# Nanobody design against Na(+)-translocating NADH-quinone reductase subunit F

The target is Na(+)-translocating NADH-quinone reductase subunit F from Flavobacteriales.

Target sequence: MEPLSQQDLHHLAMNHVGKELEKQGFEFIAINSQLKKHPQFVCVDKPTNTLHFVMVQAVTYPDNPADYDVLFMETFINHAKGKKAKVLFAGVGFANAEDFEKPILKNQDYILHYEGIKEIL

Starting nanobody, numbered sequentially along the chain: QVQLVESGGGLVQAGGSLRLSCAASGRTSSIAYVGWFRQAPGKEREIVGAIVWSDGKGYYADSVRGRVTISRDYAQNTVYLQMNSLKPEDTAVYYCAAKDKGKEPSGNKGNTYDYWGQGTQVTVSS

A model of the two together, with the target as the first chain:
Amino acid sequence: MEPLSQQDLHHLAMNHVGKELEKQGFEFIAINSQLKKHPQFVCVDKPTNTLHFVMVQAVTYPDNPADYDVLFMETFINHAKGKKAKVLFAGVGFANAEDFEKPILKNQDYILHYEGIKEIL
Amino acid sequence: QVQLVESGGGLVQAGGSLRLSCAASGRTSSIAYVGWFRQAPGKEREIVGAIVWSDGKGYYADSVRGRVTISRDYAQNTVYLQMNSLKPEDTAVYYCAAKDKGKEPSGNKGNTYDYWGQGTQVTVSS
């Protein structure tokens, strides 16, 4: 059986975060599902019509999904300010459903730790 | 050398809430994580979620995410499973299980947890 790739985990994380964004009433403008394509979502908060850039990170146990690259985020925040956009961050941590110490395999169950969407800017 | 005892199961109406407890005794300092599993009639046992012992982070199956919280009472060595917005499909026998950080990984048939409770029945009526 083959482990999930980082791109696979990224897609899973984006699906979970995307569902939450829809539930919160955001309207999607753009979706970038490839690794290294930032932001992963460009969306608009309908009540205020405010542009939001959403950064999504996928990690596996034991990595902390809340830990992002601070230098990259600072650069990205400066870009978002130029576009008058808010910046949101969502980290998703994945683990093997049967054994935290094993890799997550294709076509097998997994469990996840997700603390929701955080406002950065 | 860890004993686990579940309690708190019972009959509850759909939309209701229930808190299960898993009391751990023995050499609990060796626990790596505690998982909650369930088995409905005619179905395979499935994970509900797990809590990592060292940092208290809960990991959950997608099918219960948003409705379930696993927490730990550090002083009493008890793990809780809080279930909200219960549905008839949540009806199952619920088990807690613990993985010992000092034991070799791997259980037979995908079961890697070292210690298991006896289970507690949860029944959700429509």

All structures and binding effects here are computed, not measured, and may be mistaken.

## Trial 1: Y59D and Y113V

Y59D with Y113V makes a far poorer predicted binder, with no reliable placement on the target. The binder's Tyr59, in CDR2, lies against target Ala95, Phe100, Ile111, Leu112 and His113, while its CDR3 Tyr113 only grazes Glu98 and Phe100. Putting a short, charged aspartate on that largely nonpolar patch is probably the costlier substitution.

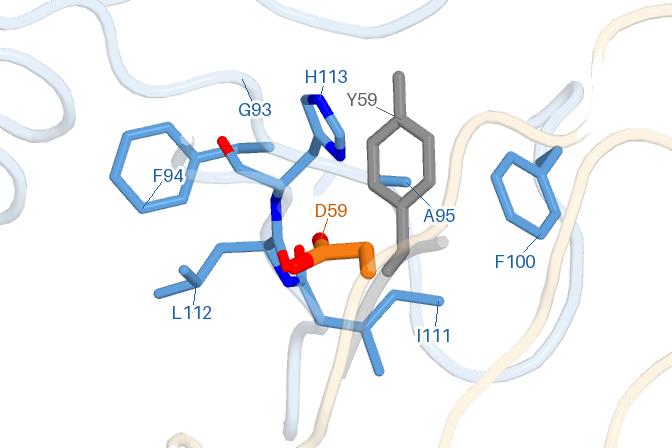
Y59D overlaid on the earlier pose near target Ala95, Phe100 and Ile111, with the old side chain gray, the new orange and target residues blue. Only one of the repeated predictions is pictured each time, with dashes for its possible hydrogen bonds; a bond that most other predictions lack is treated as absent in the text.

## Trial 2: S106H and T112L

With S106H and T112L, both in CDR3, the design is much less likely to bind, by the model, and finds no convincing pose. Binder Thr112 hydrogen-bonds to the target's Glu98 backbone and rests against Asp99, whereas Ser106 merely brushes target Lys102. Leucine adds bulk and removes a hydroxyl, which may explain the loss.

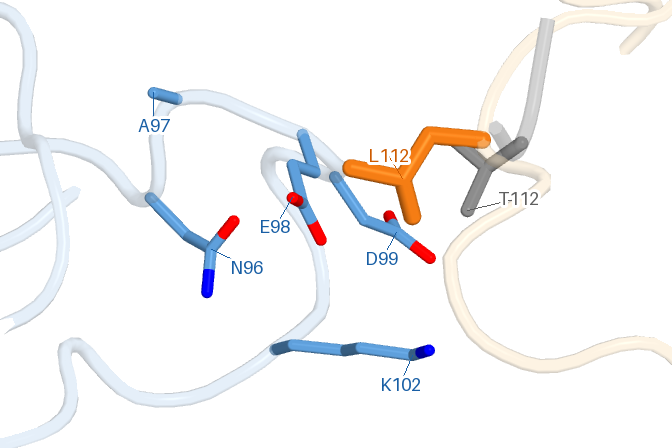
T112L overlaid on the earlier pose beside target Glu98 and Asp99.

## Trial 3: K57R and T112S

K57R and T112S together are predicted to stabilize the complex, and this design becomes the incumbent. In CDR2, Lys57 forms a salt bridge with target Glu115. Arginine gives that up, but its guanidinium can donate hydrogen bonds in several directions, and it engages the backbone of target Pro62 and Asp63 while lying against Asn64 and His113.

Binder Ser112 keeps threonine's contacts and adds a main-chain hydrogen bond to target Glu98. Elsewhere, binder Tyr59 gains target Phe94 and Val52 loses Phe100. Either substitution could contribute.

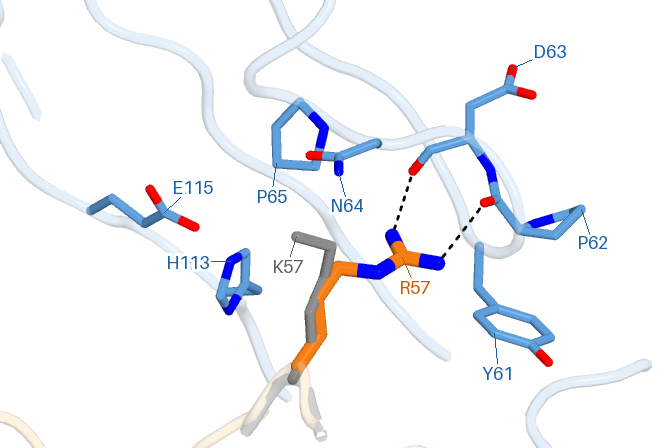
K57R among target Pro62, Asp63, Asn64, His113 and Glu115.

## Trial 4: G58E and Y59W

The modelled interaction gets weaker with G58E and Y59W. Binder Glu58 preserves glycine's backbone hydrogen bond to target His113, and tryptophan extends the tyrosine's footprint to target Tyr61 and Gly93. Binder Val52 regains Phe100, but Arg57 loses its bond to Asp63. The larger ring or the new charge may disturb the fit of CDR2.

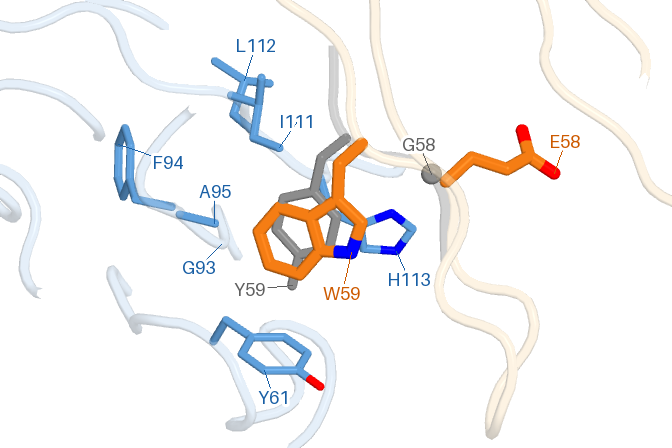
Y59W and G58E near target Tyr61, Gly93 and His113.

## Trial 5: Y59I and N111Y

Y59I plus N111Y is expected to be a much weaker binder, and the model cannot settle on a pose. Binder Asn111, in CDR3, only skims target Glu98, so Tyr59 has more to lose. Isoleucine is hydrophobic, but probably cannot replace a broad, flat ring.

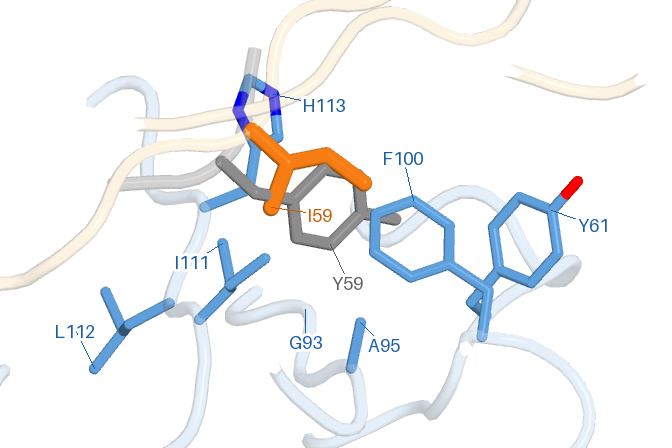
Y59I facing target Ala95, Phe100 and Ile111.

## Trial 6: P105N and G110K

P105N and G110K leave predicted binding about the same, and the incumbent stays. In CDR3, Pro105 has no persistent contact and Gly110 just brushes target Glu98. Neither replacement engages the target, consistent with the neutral result.

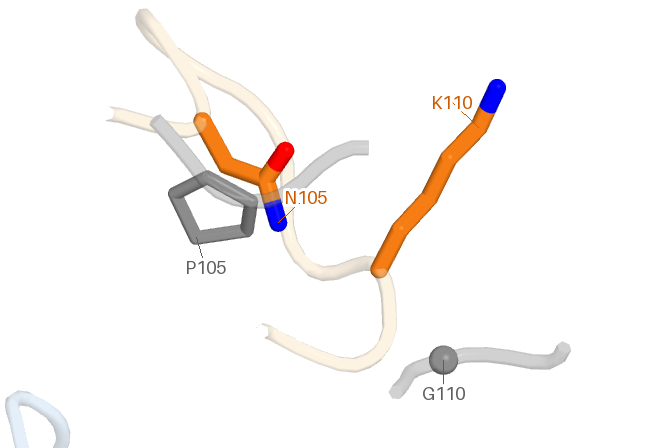
G110K and P105N, with the old binder overlaid on the new pose and no target residue close enough to draw.

## Trial 7: A50V and Y59F

Combining A50V and Y59F gives a poorer predicted binder. In CDR2, valine keeps alanine's contact with target Phe100 and adds Ile111. Phenylalanine covers most of the tyrosine's patch, trading target Phe94 for Tyr61. The missing hydroxyl or crowding by valine could matter, but the contacts do not settle it.

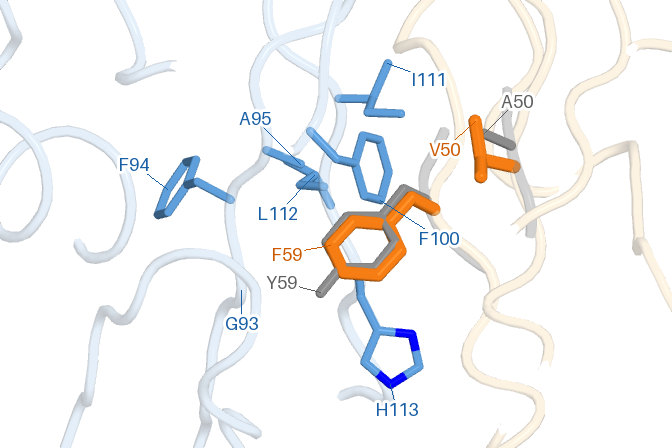
Y59F and A50V near target Phe94, Phe100 and Ile111.

## Trial 8: R57S and P105V

R57S with P105V is predicted to destabilize the complex. Serine is too short to reproduce the arginine's bonds to the target's Pro62 and Asp63 backbone, and only grazes His113. Binder Val105 picks up a faint contact with target Asp99, apparently too little to compensate.

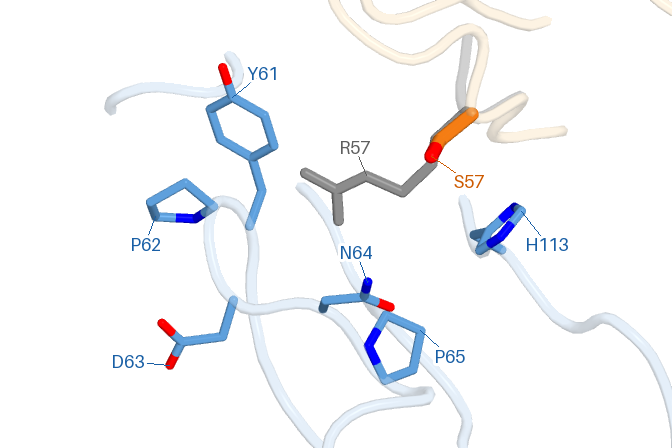
R57S opposite target Pro62, Asp63 and His113.

## Trial 9: G58A and N111T

With G58A and N111T the modelled interaction gets stronger, and both substitutions pass into the new incumbent. Binder Ala58 retains the backbone bond to target His113, and neighbouring Tyr59 now reaches Gly93. Binder Thr111 drops asparagine's marginal contact with target Glu98. Alanine may steady CDR2 by restricting its backbone without much bulk, though its effect is not isolated.

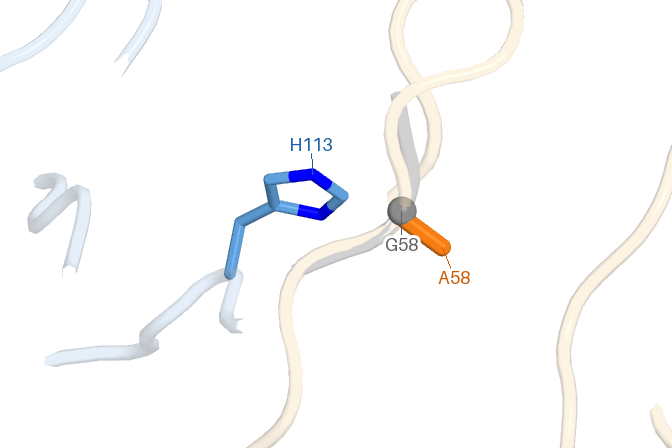
G58A beside target His113.

## Trial 10: P105V and G110A

The model finds the design with P105V and G110A less likely to bind. In the incumbent, binder Pro105 rests against target Glu101, a contact valine does not keep. Binder Ala110 skims target Glu98 just as glycine does. The lost contact or an altered CDR3 shape may be responsible.

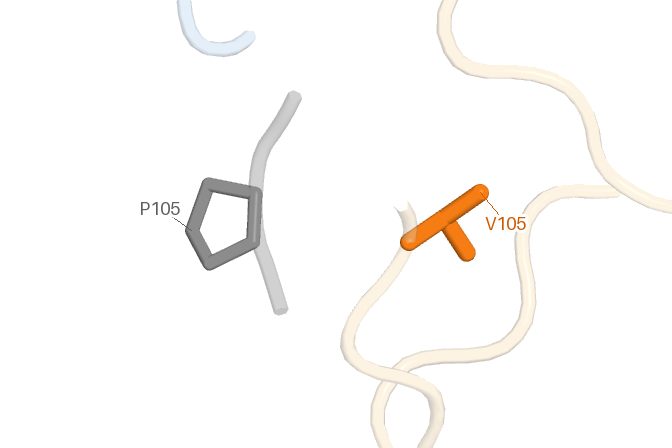
P105V, with the old binder overlaid on the new pose and no target residue near enough to show.

## Trial 11: R57S and A58L

R57S and A58L greatly weaken the modelled interaction. Serine again forfeits the bonds to target Pro62 and Asp63. Binder Leu58 keeps the backbone bond to target His113, but Tyr59 loses Gly93 and Phe94. The drop exceeds that in trial 8, suggesting that bulk at position 58 adds a cost.

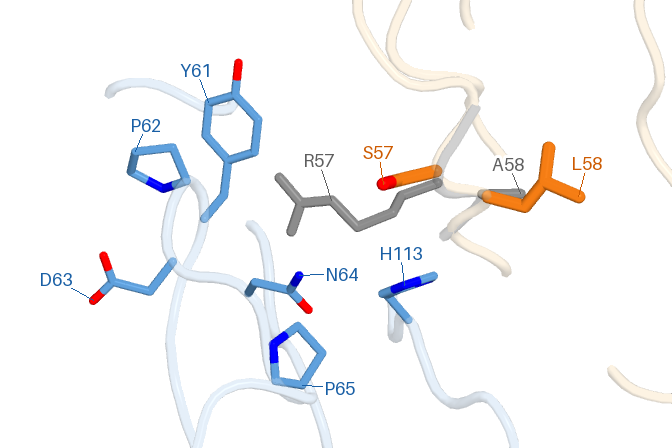
R57S and A58L near target Pro62, Asp63 and His113.

## Trial 12: Y33F and R57G

Y33F paired with R57G is a far poorer predicted binder. In CDR1, Tyr33 both touches target Phe100 and hydrogen-bonds to its backbone. Phenylalanine contacts target Tyr61, Phe100 and Glu101, but lacks the hydroxyl and makes no such bond. Binder Gly57 loses all of arginine's contacts, and framework Arg65 loses its bond to target His16. Added nonpolar contact seemingly cannot replace these polar anchors.

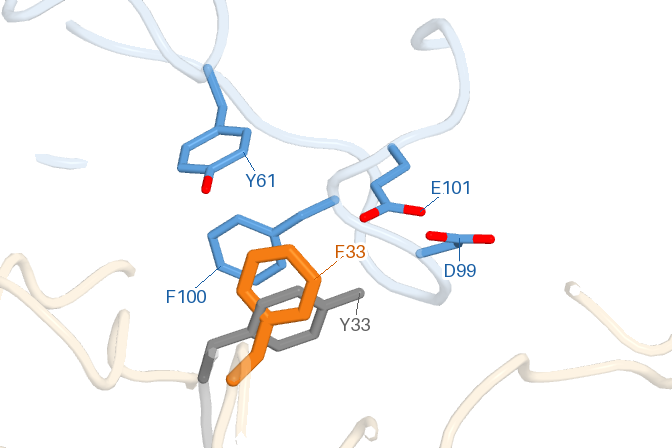
Y33F beside target Tyr61, Phe100 and Glu101.

## Trial 13: R57S and K109Q

Introducing R57S and K109Q yields what is expected to be a weaker binder. CDR3 position 109 has no lasting contact as lysine or glutamine, so suspicion falls on Ser57, which here disengages from the target. Binder Tyr59 also loses target Gly93, and Arg65 its bond to His16.

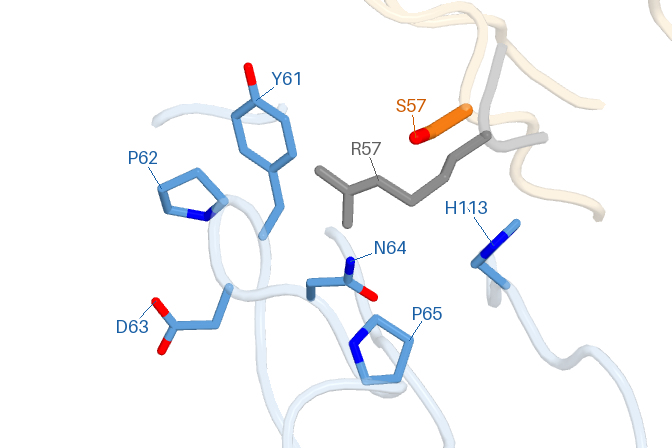
R57S across from target Pro62, Asp63 and Asn64.

## Trial 14: Y33L and R57S

Y33L and R57S are predicted to destabilize the complex severely. Binder Leu33 touches target Tyr61 and Phe100 without tyrosine's hydrogen bond, and Ser57 keeps only His113. Binder Ser112 also loses its bond to target Glu98. As in trial 12, giving up backbone anchors at both 33 and 57 appears very costly.

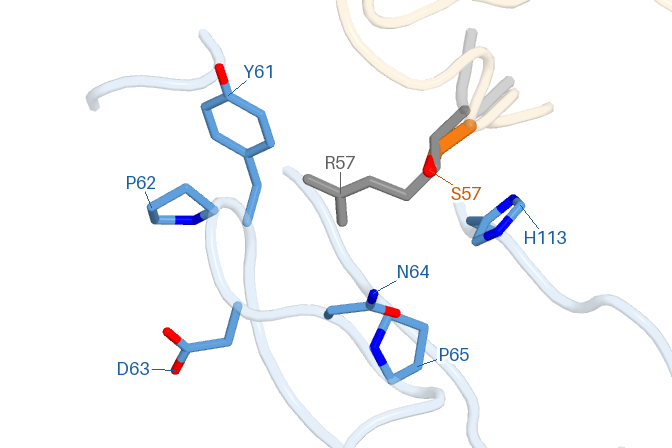
R57S near target Pro62, Asp63 and His113.

## Trial 15: Y59R and S106Y

By the model, Y59R with S106Y is far less likely to bind, and no dependable pose emerges. Binder Ser106 only brushes target Asp99 and Lys102, while Tyr59 covers the patch around Ala95 and Ile111. A flexible, charged arginine probably suits that surface poorly.

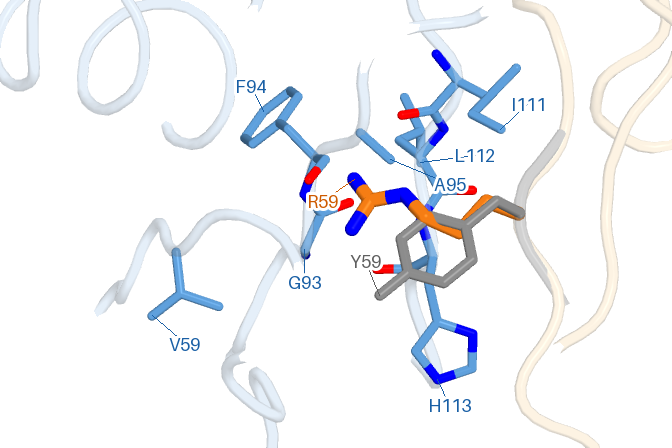
Y59R overlaid on the earlier pose near target Phe94, Ala95 and Ile111.

## Trial 16: Y59M and S112H

Y59M and S112H produce a much poorer predicted binder that the model cannot place with confidence. Methionine lacks the ring that spans the target's nonpolar patch, and histidine may be too large for serine's place against target Glu98 and Asp99. Either could account for the result.

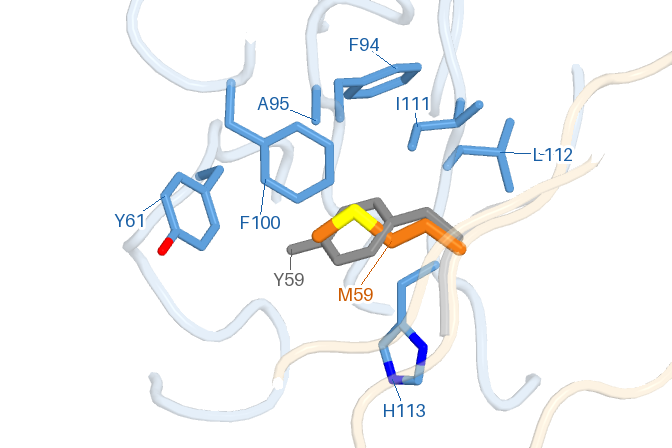
Y59M facing target Ala95, Phe100 and Ile111.

## Trial 17: V52M and P105R

The modelled interaction weakens with V52M and P105R. In CDR2, methionine touches target Tyr61 as valine does. Binder Arg105 trades proline's contact with target Glu101 for a salt bridge to Asp99, but lies against the like-charged Lys102. Binder Tyr33 loses its hydrogen bond and Tyr59 loses target Gly93 and Phe94, which together with the repulsion may outweigh the new bridge.

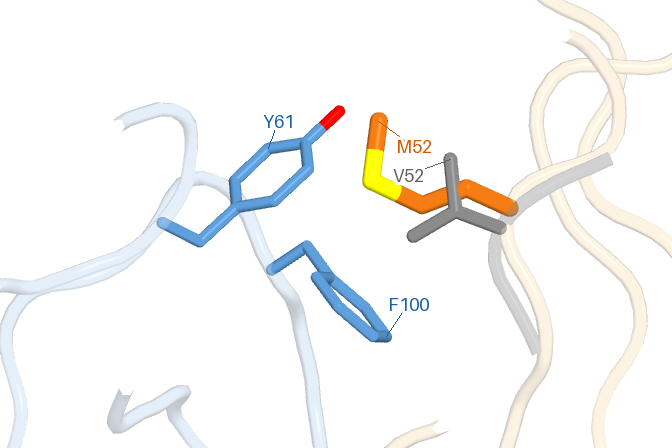
V52M beside target Tyr61 and Phe100.

## What this target wants from a binder

The best design comes from trial 9 and carries K57R, G58A, N111T and T112S. It is expected to be a much stronger binder than the starting nanobody, although the modelled interface is only moderately certain.

Final sequence: QVQLVESGGGLVQAGGSLRLSCAASGRTSSIAYVGWFRQAPGKEREIVGAIVWSDGRAYYADSVRGRVTISRDYAQNTVYLQMNSLKPEDTAVYYCAAKDKGKEPSGNKGTSYDYWGQGTQVTVSS

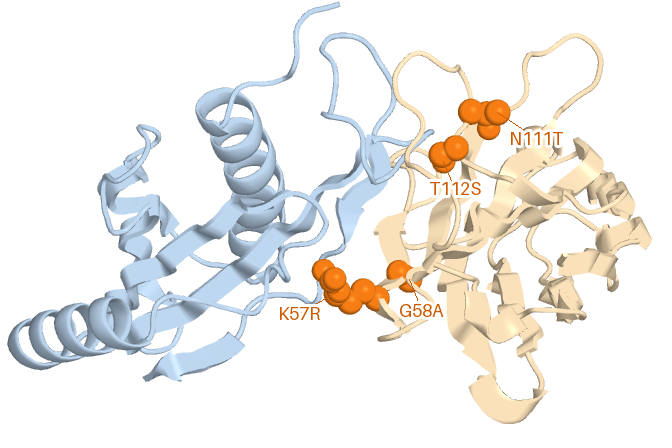
The final complex, with the target pale blue, the binder pale orange and side chains that differ from the start as orange spheres.

The predictions favor an interface centred on CDR2, with tyrosine at binder position 59 covering target Gly93 to Ala95, Phe100 and Ile111 to His113. Variants with other aromatics there fare worse, and those without an aromatic ring lose their pose. Binder Ile47, Ala50 and Val52 supply surrounding nonpolar contact, while Tyr60 bonds to the backbone of target Leu112 and Arg65 to His16.

They also favor side chains that bond to the target's backbone: arginine at binder position 57 for Pro62 and Asp63, tyrosine at 33 for Phe100, and a small hydroxyl residue such as serine at 112 for Glu98. Alanine appears to suit position 58.

The model argues against shortening residue 57, adding bulk at 58 or 112, putting charge at 59, and bringing a positive charge close to target Lys102. Since every trial changes two residues, these preferences for single positions remain inferences.